Editing a nanobody against a bacterial nucleotidyl transferase domain

The target was a bacterial polymerase nucleotidyl transferase domain-containing protein. Its site spanned strands, helices and loops, mixing hydrophobic side chains with acidic and basic ones.

Target sequence: MTPELARYLEEALGRLRAALDLEAIYLFGSHARGTADRRSDLDLLVVARTPLPPLERIGLVLELLQDAPLPVEAIVLTPEEFQERRDLPFLQGVLREAKPIYERGKAPT

Starting nanobody (VHH): QLQLVESGGGLVQAGGSMRLSCAASRNISLSYMGWHRQAPGKQRELVAKIGRRSTDYADSVKGRFTISRDNTKNTVYLQMNSLKVEDTAVYYCAALDLETYDEYWGQGTQVTVSS

Predicted structure:
């Protein structure tokens, strides 16, 4: 991960925490694996308490991050949805490579 | 209920090309789509994924494979070039519905690359 992207993610975390009741944010995909190039998207899995339906959650995250230096994709789950779906094959694959950027109640990594 | 049906697999010589298709039974514009593969005796691995705006690839296929979608035809494609024997696997199409977070999987199509 480049220093510029790392600084952006720090700012992004601040915006997301201000706008959402965050439980966790994970980076996944090529940036989490360390194989990203300039065409790679920034893949985020956001876990947050919210009354919004799924597409509106994604829209909010993408709006807050529209100045990102690269394309952003987001999956935004509630804590309950995260627990229900984490063992399903698609999401399990995401979590296998995921790296935490933020977890409630845990020290920064 | 989303059904995914893969097609286009078969036998190809190393160095060759092949295009896989994944036909969906309904609109996929609000789905996170991907191609996965499983070789005999190995774990299933992500090959490529396509979101609403962007794509991502496994390191082993980057530069050789291209994922694309045609939402008007409810179809996702995987163009595979410069095929290698190690690309031999069953290829599965997968969808994560962004409205429900339900997962859907196809039955797979065999790709065999001979030397």
């Amino acid at each position: 991960m480049t220093p510029e992207l790392a600084r952006y993610l720090e700012e992004a975390l601040g915006r997301l925490r201000a706008a959402l009741d965050l439980e966790a944010i994970y980076l996944f995909g090529s940036h989490a694996r360390g194989t990203a190039d300039r065409r790679s998207d920034l893949d985020l899995l956001v876990v947050a308490r919210t009354p919004l339906p799924p597409l509106e959650r994604i829209g909010l995250v993408l709006e807050l991050l529209q100045d990102a230096p690269l394309p952003v994709e987001a999956i935004v789950l509630t804590p309950e949805e995260f627990q229900e779906r984490r063992d399903l094959p698609f999401l399990q694959g995401v979590l296998r490579e995921a790296k935490p950027i933020y977890e409630r109640g845990k020290a920064p990594t | 209920q989303l059904q995914l049906v893969e097609s286009g697999g078969g036998l190809v010589q190393a160095g060759g090309s092949m295009r896989l298709s994944c036909a969906a039974s309904r609109n996929i514009s609000l789905s996170y789509m991907g191609w996965h593969r499983q070789a005999p005796g190995k774990q299933r691995e992500l090959v490529a994924k396509i979101g609403r705006r962007s794509t991502d690839y496994a390191d082993s296929v980057k530069g050789r494979f291209t994922i694309s979608r045609d939402n008007t035809k409810n179809t996702v494609y995987l163009q595979m070039n410069s095929l290698k024997v190690e690309d031999t696997a069953v290829y599965y199409c997968a969808a994560l519905d962004l409205e429900t977070y339900d997962e859907y999987w196809g039955q797979g199509t065999q790709v065999t690359v001979s030397s």

All structures and binding outcomes here were predicted by computer, and none was measured. Each round edited the parent, the best design up to that point. Numbering ran sequentially along each chain, rather than by an antibody scheme.

1. What Y32F with L96H did to predicted binding was weaken it greatly. In the parent, Y32 of CDR1 lay against target F28, I75 and F90 and hydrogen-bonded to target D43, while L96 of CDR3 also touched that F90. The variant could not be placed reliably. A polar histidine may have suited this greasy patch poorly, but the edits were not separated.

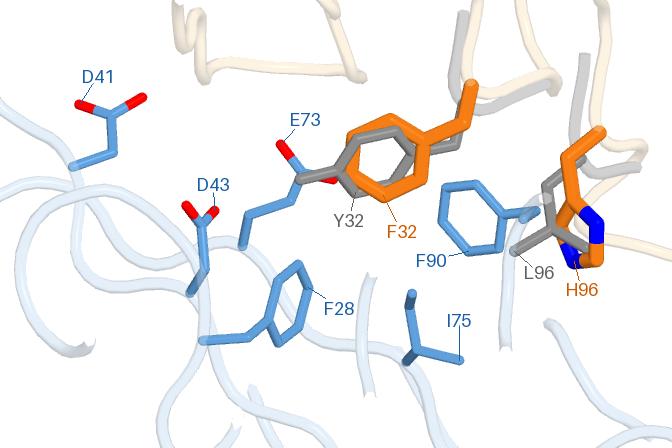
Y32F and L96H near target F28, D43, I75 and F90, with old side chains gray, new ones orange and target residues blue. The close-ups each come from a single predicted structure, whose polar contacts are dashed; the text goes by what most predictions agree on, which may be fewer bonds.

2. Next came S54T, and modelled binding held about level, so the parent stayed. In CDR2, serine had hydrogen-bonded to target D41 and E73. Threonine rested against both but bonded only to E73, perhaps trading polar contact for packing.

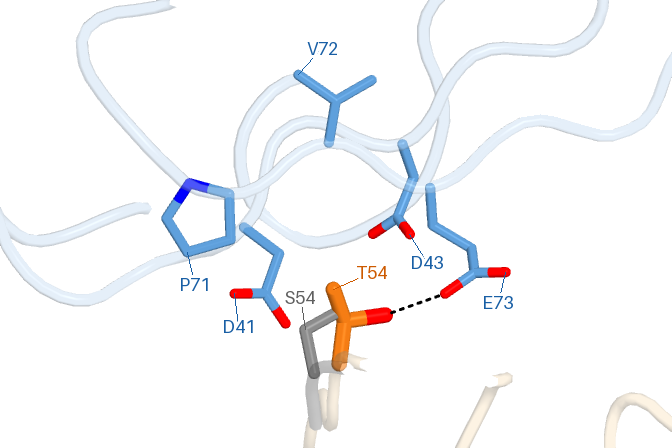
S54T beside target D41 and E73.

3. Y32F with K49A was predicted to roughly preserve affinity, and was not kept. Phenylalanine retained the ring's packing without its hydrogen bond, while alanine gave up lysine's contact with target F28 and salt bridge to target D43. New links, from binder S54 to target D43 and binder D102 to target R85, may have compensated.

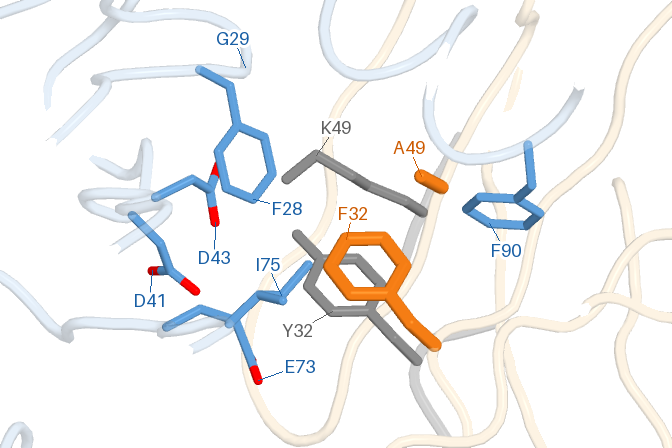
Y32F and K49A near target F28, D43 and F90.

4. Carrying R52P, the nanobody was expected to bind much like the parent, which stayed. Arginine had made a backbone hydrogen bond with target E73, which proline only grazed, and binder D102 gained a salt bridge to target R85. The long side chain seemed dispensable.

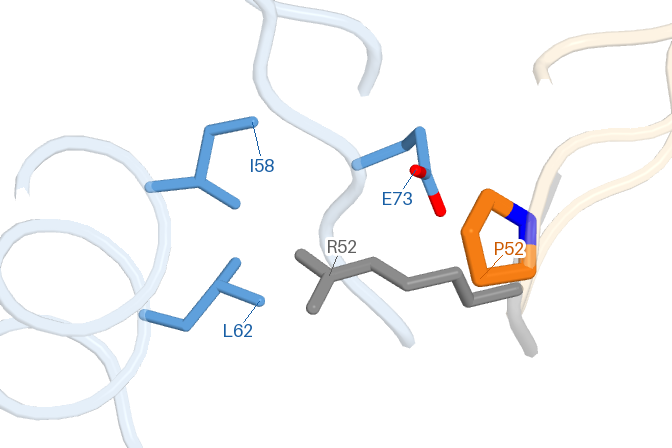
R52P with target I58, L62 and E73.

5. As a variant of the parent, G51E was computed to be about equally effective, and was set aside. Glycine had only brushed target E73. Glutamate pressed against it, bringing negative charge near target D43 and E73, and binder R52 lost its backbone bond. A salt bridge from binder D102 to target R85 possibly offset this.

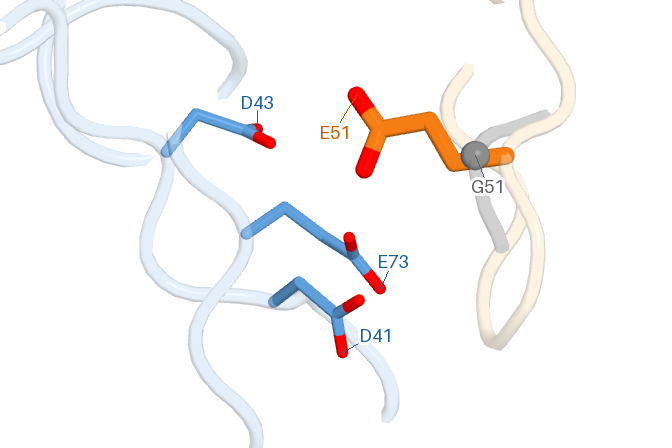
G51E near target D41, D43 and E73.

6. D56T with T100D: a worse predicted binder. Binder D56 had formed a salt bridge with target R33 and a hydrogen bond to the backbone of target S30. Threonine made neither, and neighbouring binder Y57 lost its bond to that arginine. Binder position 100 kept its backbone bond to target R85, making D56T the likelier, though unproven, cause.

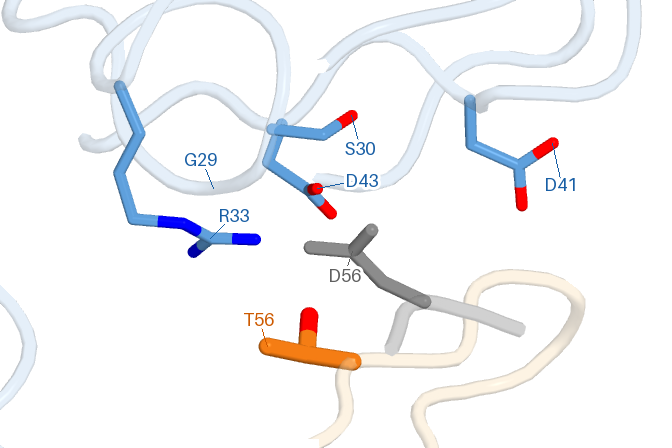
D56T beside target S30 and R33.

7. What Y101V with E103D did to modelled binding was weaken it. In CDR3, tyrosine had reached across target P54, I75, V76, L77, E81 and R85, of which valine kept just L77 and R85. Glutamate had hydrogen-bonded to the backbone of target F90 and L91, and the shorter aspartate missed L91. Either loss of reach could have mattered.

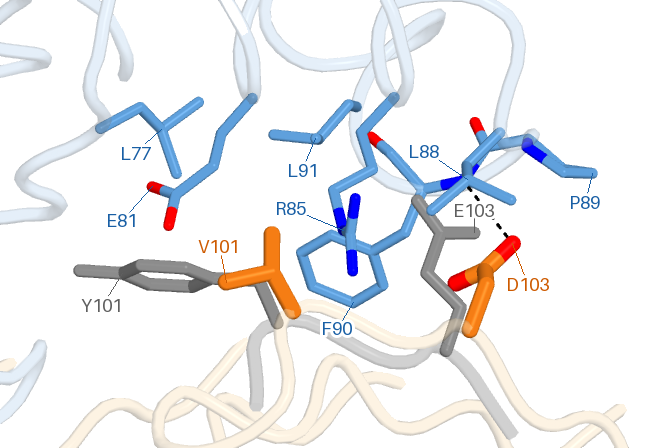
Y101V and E103D with target L77, R85, F90 and L91.

8. This round concerned E103I alone, and predicted binding worsened sharply, leaving no dependable placement. Glutamate had lain along target L88, P89 and F90 while bonding to the backbone there. Isoleucine's side chain cannot accept hydrogen bonds, which suggested that those bonds anchored CDR3.

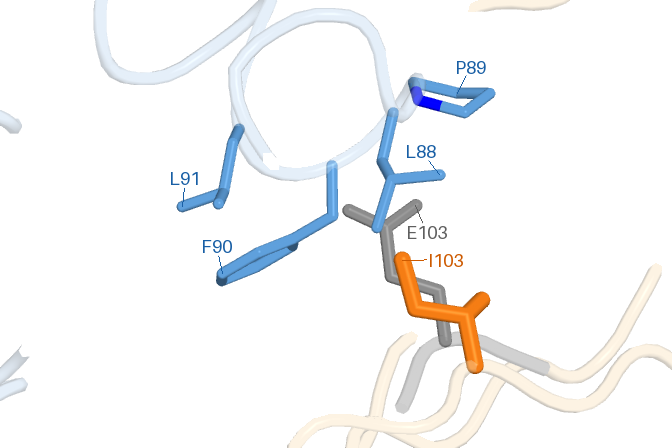
E103I beside target L88, P89, F90 and L91.

9. Y101E, compared with the parent, was predicted to enhance affinity, and it was carried forward. Glutamate gave up some of the ring's packing and its bond to target V76, but still touched target P54, L77 and R85 and added a salt bridge to target R57. That pairing apparently outweighed both the losses and the nearby negative charge of target E81.

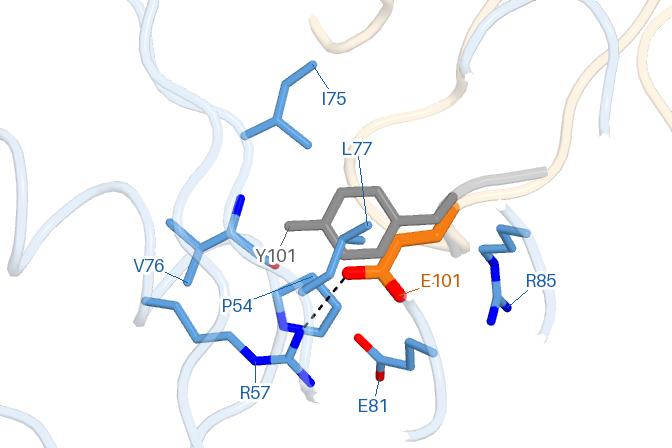
Y101E among target P54, R57, E81 and R85.

10. Carrying L30N, the nanobody bound better in the prediction and became the parent. Leucine in CDR1 had by now only skimmed target L55, whereas asparagine settled against it. A closer fit may have helped, though the contacts did not explain why a polar residue suited this spot.

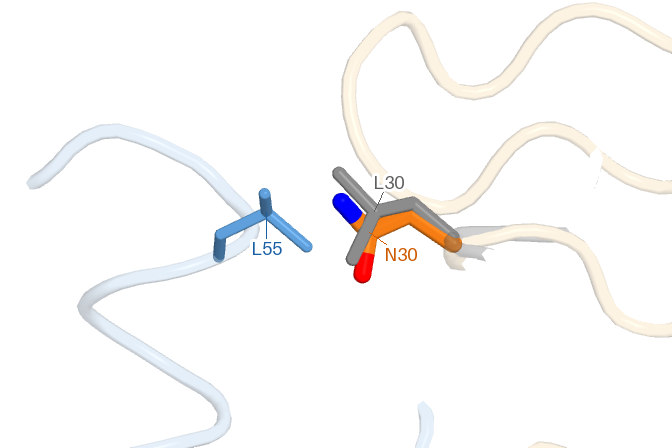
L30N beside target L55.

11. As a variant of the parent, S54H was a weaker predicted binder. Histidine still touched target D41 and E73 and kept the backbone bond to E73, but serine's side-chain hydrogen bonds to these acids disappeared. A small hydroxyl-bearing residue probably fitted better than a ring.

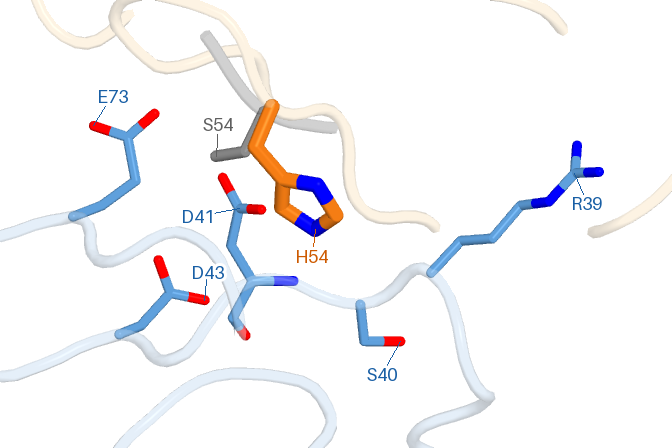
S54H near target D41, D43 and E73.

12. Y32D: a far worse binder by prediction, with no trustworthy bound arrangement. Tyrosine had covered target F28, I75 and F90. Aspartate presumably removed that hydrophobic cover while putting negative charge near target D43 and E73.

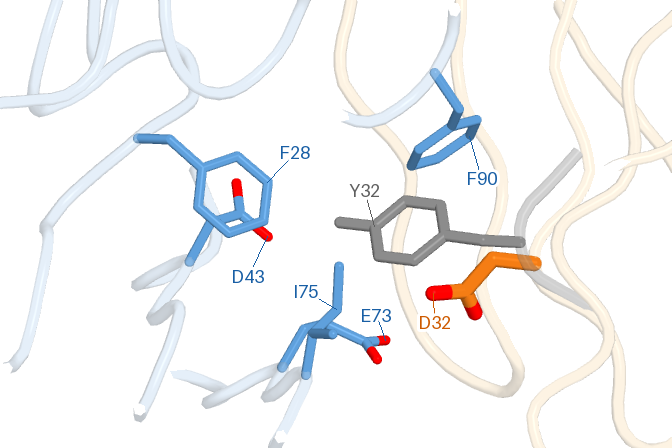
Y32D with target F28, D43, E73, I75 and F90.

13. What Y32D with the reversal E101Y did to computed binding was weaken it. Aspartate lost the hydrophobic contacts and sat near the like charge of target E73. The restored tyrosine regained target I75 and V76 but forfeited the salt bridge to target R57. Its broader packing may explain why this pair fared less badly than Y32D alone.

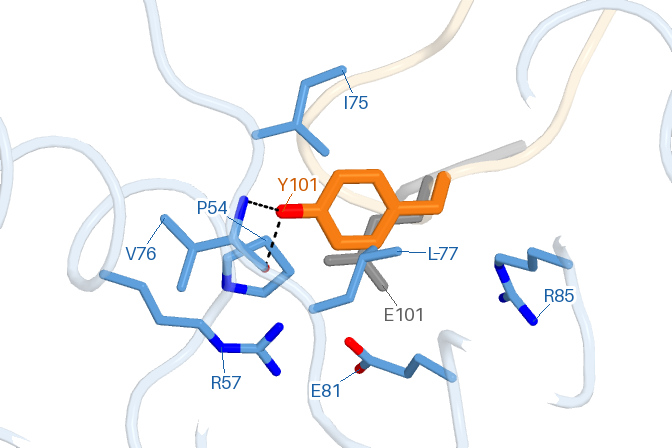
E101Y among target R57, I75, V76 and R85.

14. Next were Y32I and R53I together: predicted binding improved, and both entered the parent. Binder I32 held on to target I75 and F90, though not F28 or D43. Binder I53 kept the backbone bond to target E73 and added packing on target P71. Hydrophobic contact seemed to suit both places, but neither edit could be credited alone.

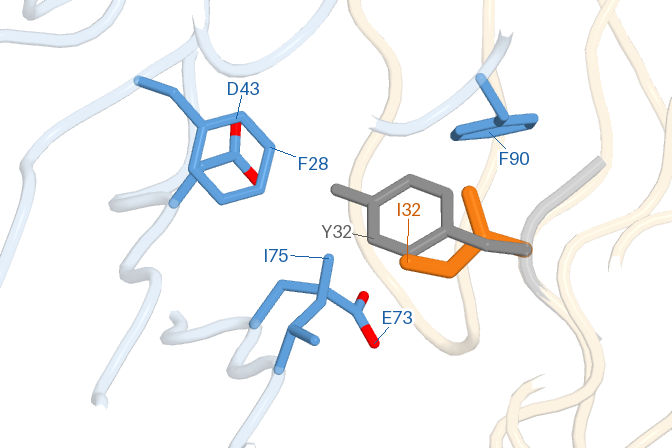
Y32I near target F28, I75 and F90.

15. E103I, tried on this newer parent, was predicted to reduce affinity severely. Once more the nanobody had no reliable position without the glutamate that bonded to the backbone of target F90 and L91. Gains elsewhere evidently could not replace it.

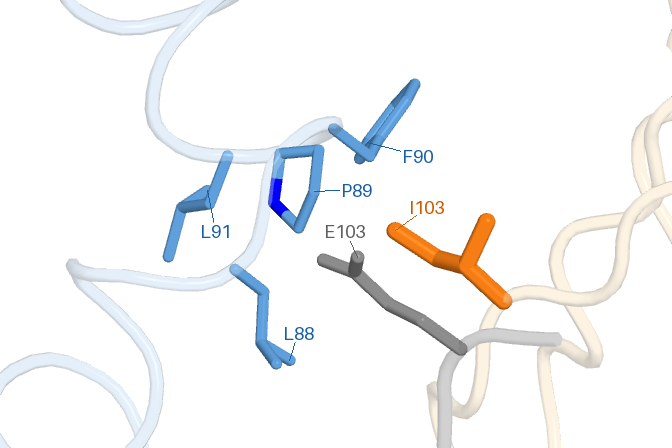
E103I near target P89, F90 and L91.

16. Carrying I53R and E103W, the nanobody was expected to bind far worse than the parent, and its placement was uncertain. The edits removed the isoleucine touching target P71 and the glutamate holding the backbone of target F90 and L91. Earlier parents had tolerated binder R53, so suspicion fell mainly on the bulky tryptophan.

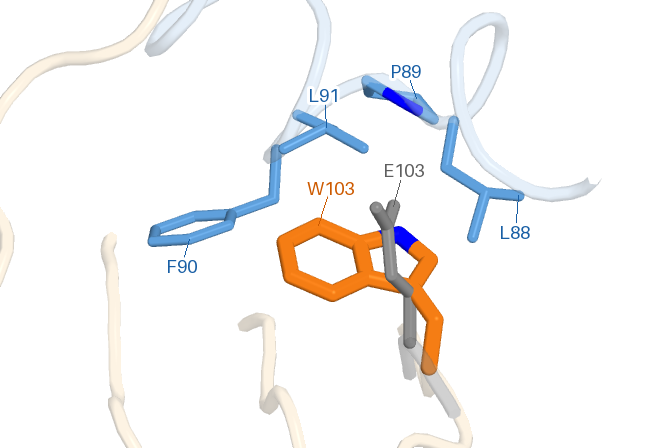
E103W beside target L88, P89, F90 and L91.

17. As a variant of the parent, G51Y was a much weaker binder in the model. Tyrosine leaned on target E73, which glycine had hardly reached, but other contacts shifted. Binder N30 left target L55, binder K49 left target F28, and binder R52 lost its bond to target E73. Despite some new contacts, the large ring seemed to disturb the overall fit.

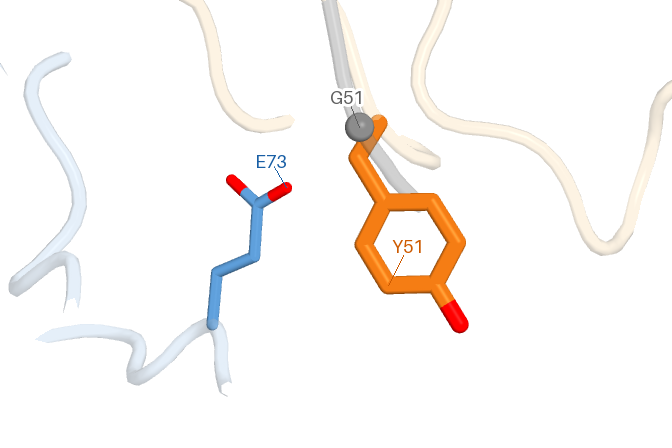
G51Y beside target E73.

18. K49R with S54T: a better predicted binder, and both edits were kept. Arginine retained target F28, added target F90, and swapped lysine's salt bridge with target D43 for one with target E97. Threonine exchanged serine's hydrogen bonds for packing along target D41, P71, V72 and E73, while binder T55 gained a backbone bond to target D41. S54T alone had been neutral, but on an earlier parent, so the credit remained unresolved.

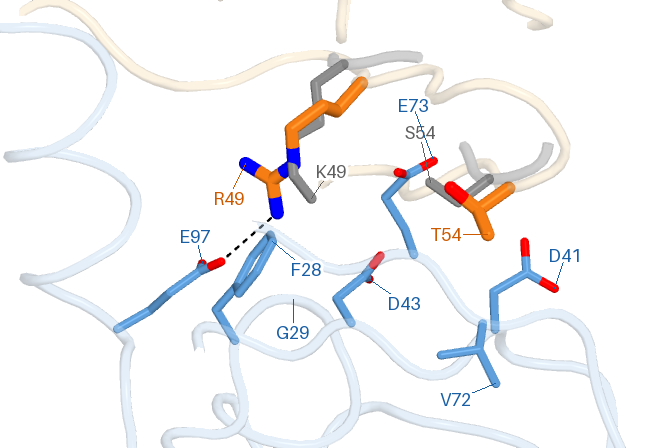
K49R and S54T with target F28, D41, E73 and E97.

The best design came from round 18 and carried L30N, Y32I, K49R, R53I, S54T and Y101E. It was predicted to bind far better than the starting nanobody, with a confidently modelled interface.

Final sequence: QLQLVESGGGLVQAGGSMRLSCAASRNISNSIMGWHRQAPGKQRELVARIGRITTDYADSVKGRFTISRDNTKNTVYLQMNSLKVEDTAVYYCAALDLETEDEYWGQGTQVTVSS

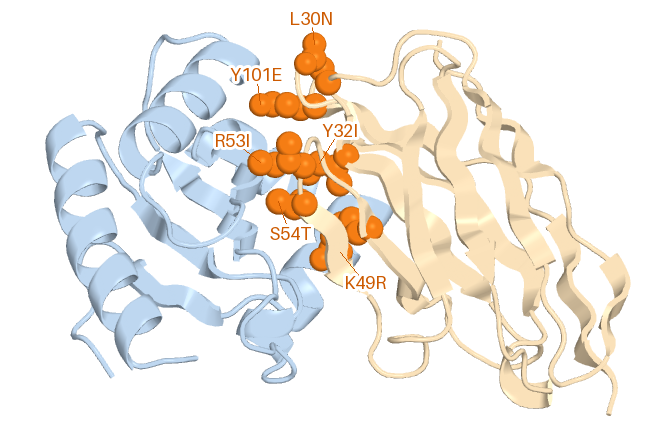
The whole final complex, with the target pale blue, the binder pale orange and side chains that differ from the start as orange spheres.

Above all, the predictions favored glutamate at binder position 103, long enough to hydrogen-bond to the backbone of target F90 and L91. They favored hydrophobic side chains at binder positions 32 and 96 over target I75 and F90, ringed by charge pairs: binder E101 with target R57 and, on evidence from paired edits, binder D56 with target R33 and binder R49 with target E97. Elsewhere on the binder, they favored asparagine at 30, serine or threonine at 54 and, less certainly, isoleucine at 53. The binder changes they argued against were replacing E103, putting an acid at 32, and introducing a ring at 51 or 54.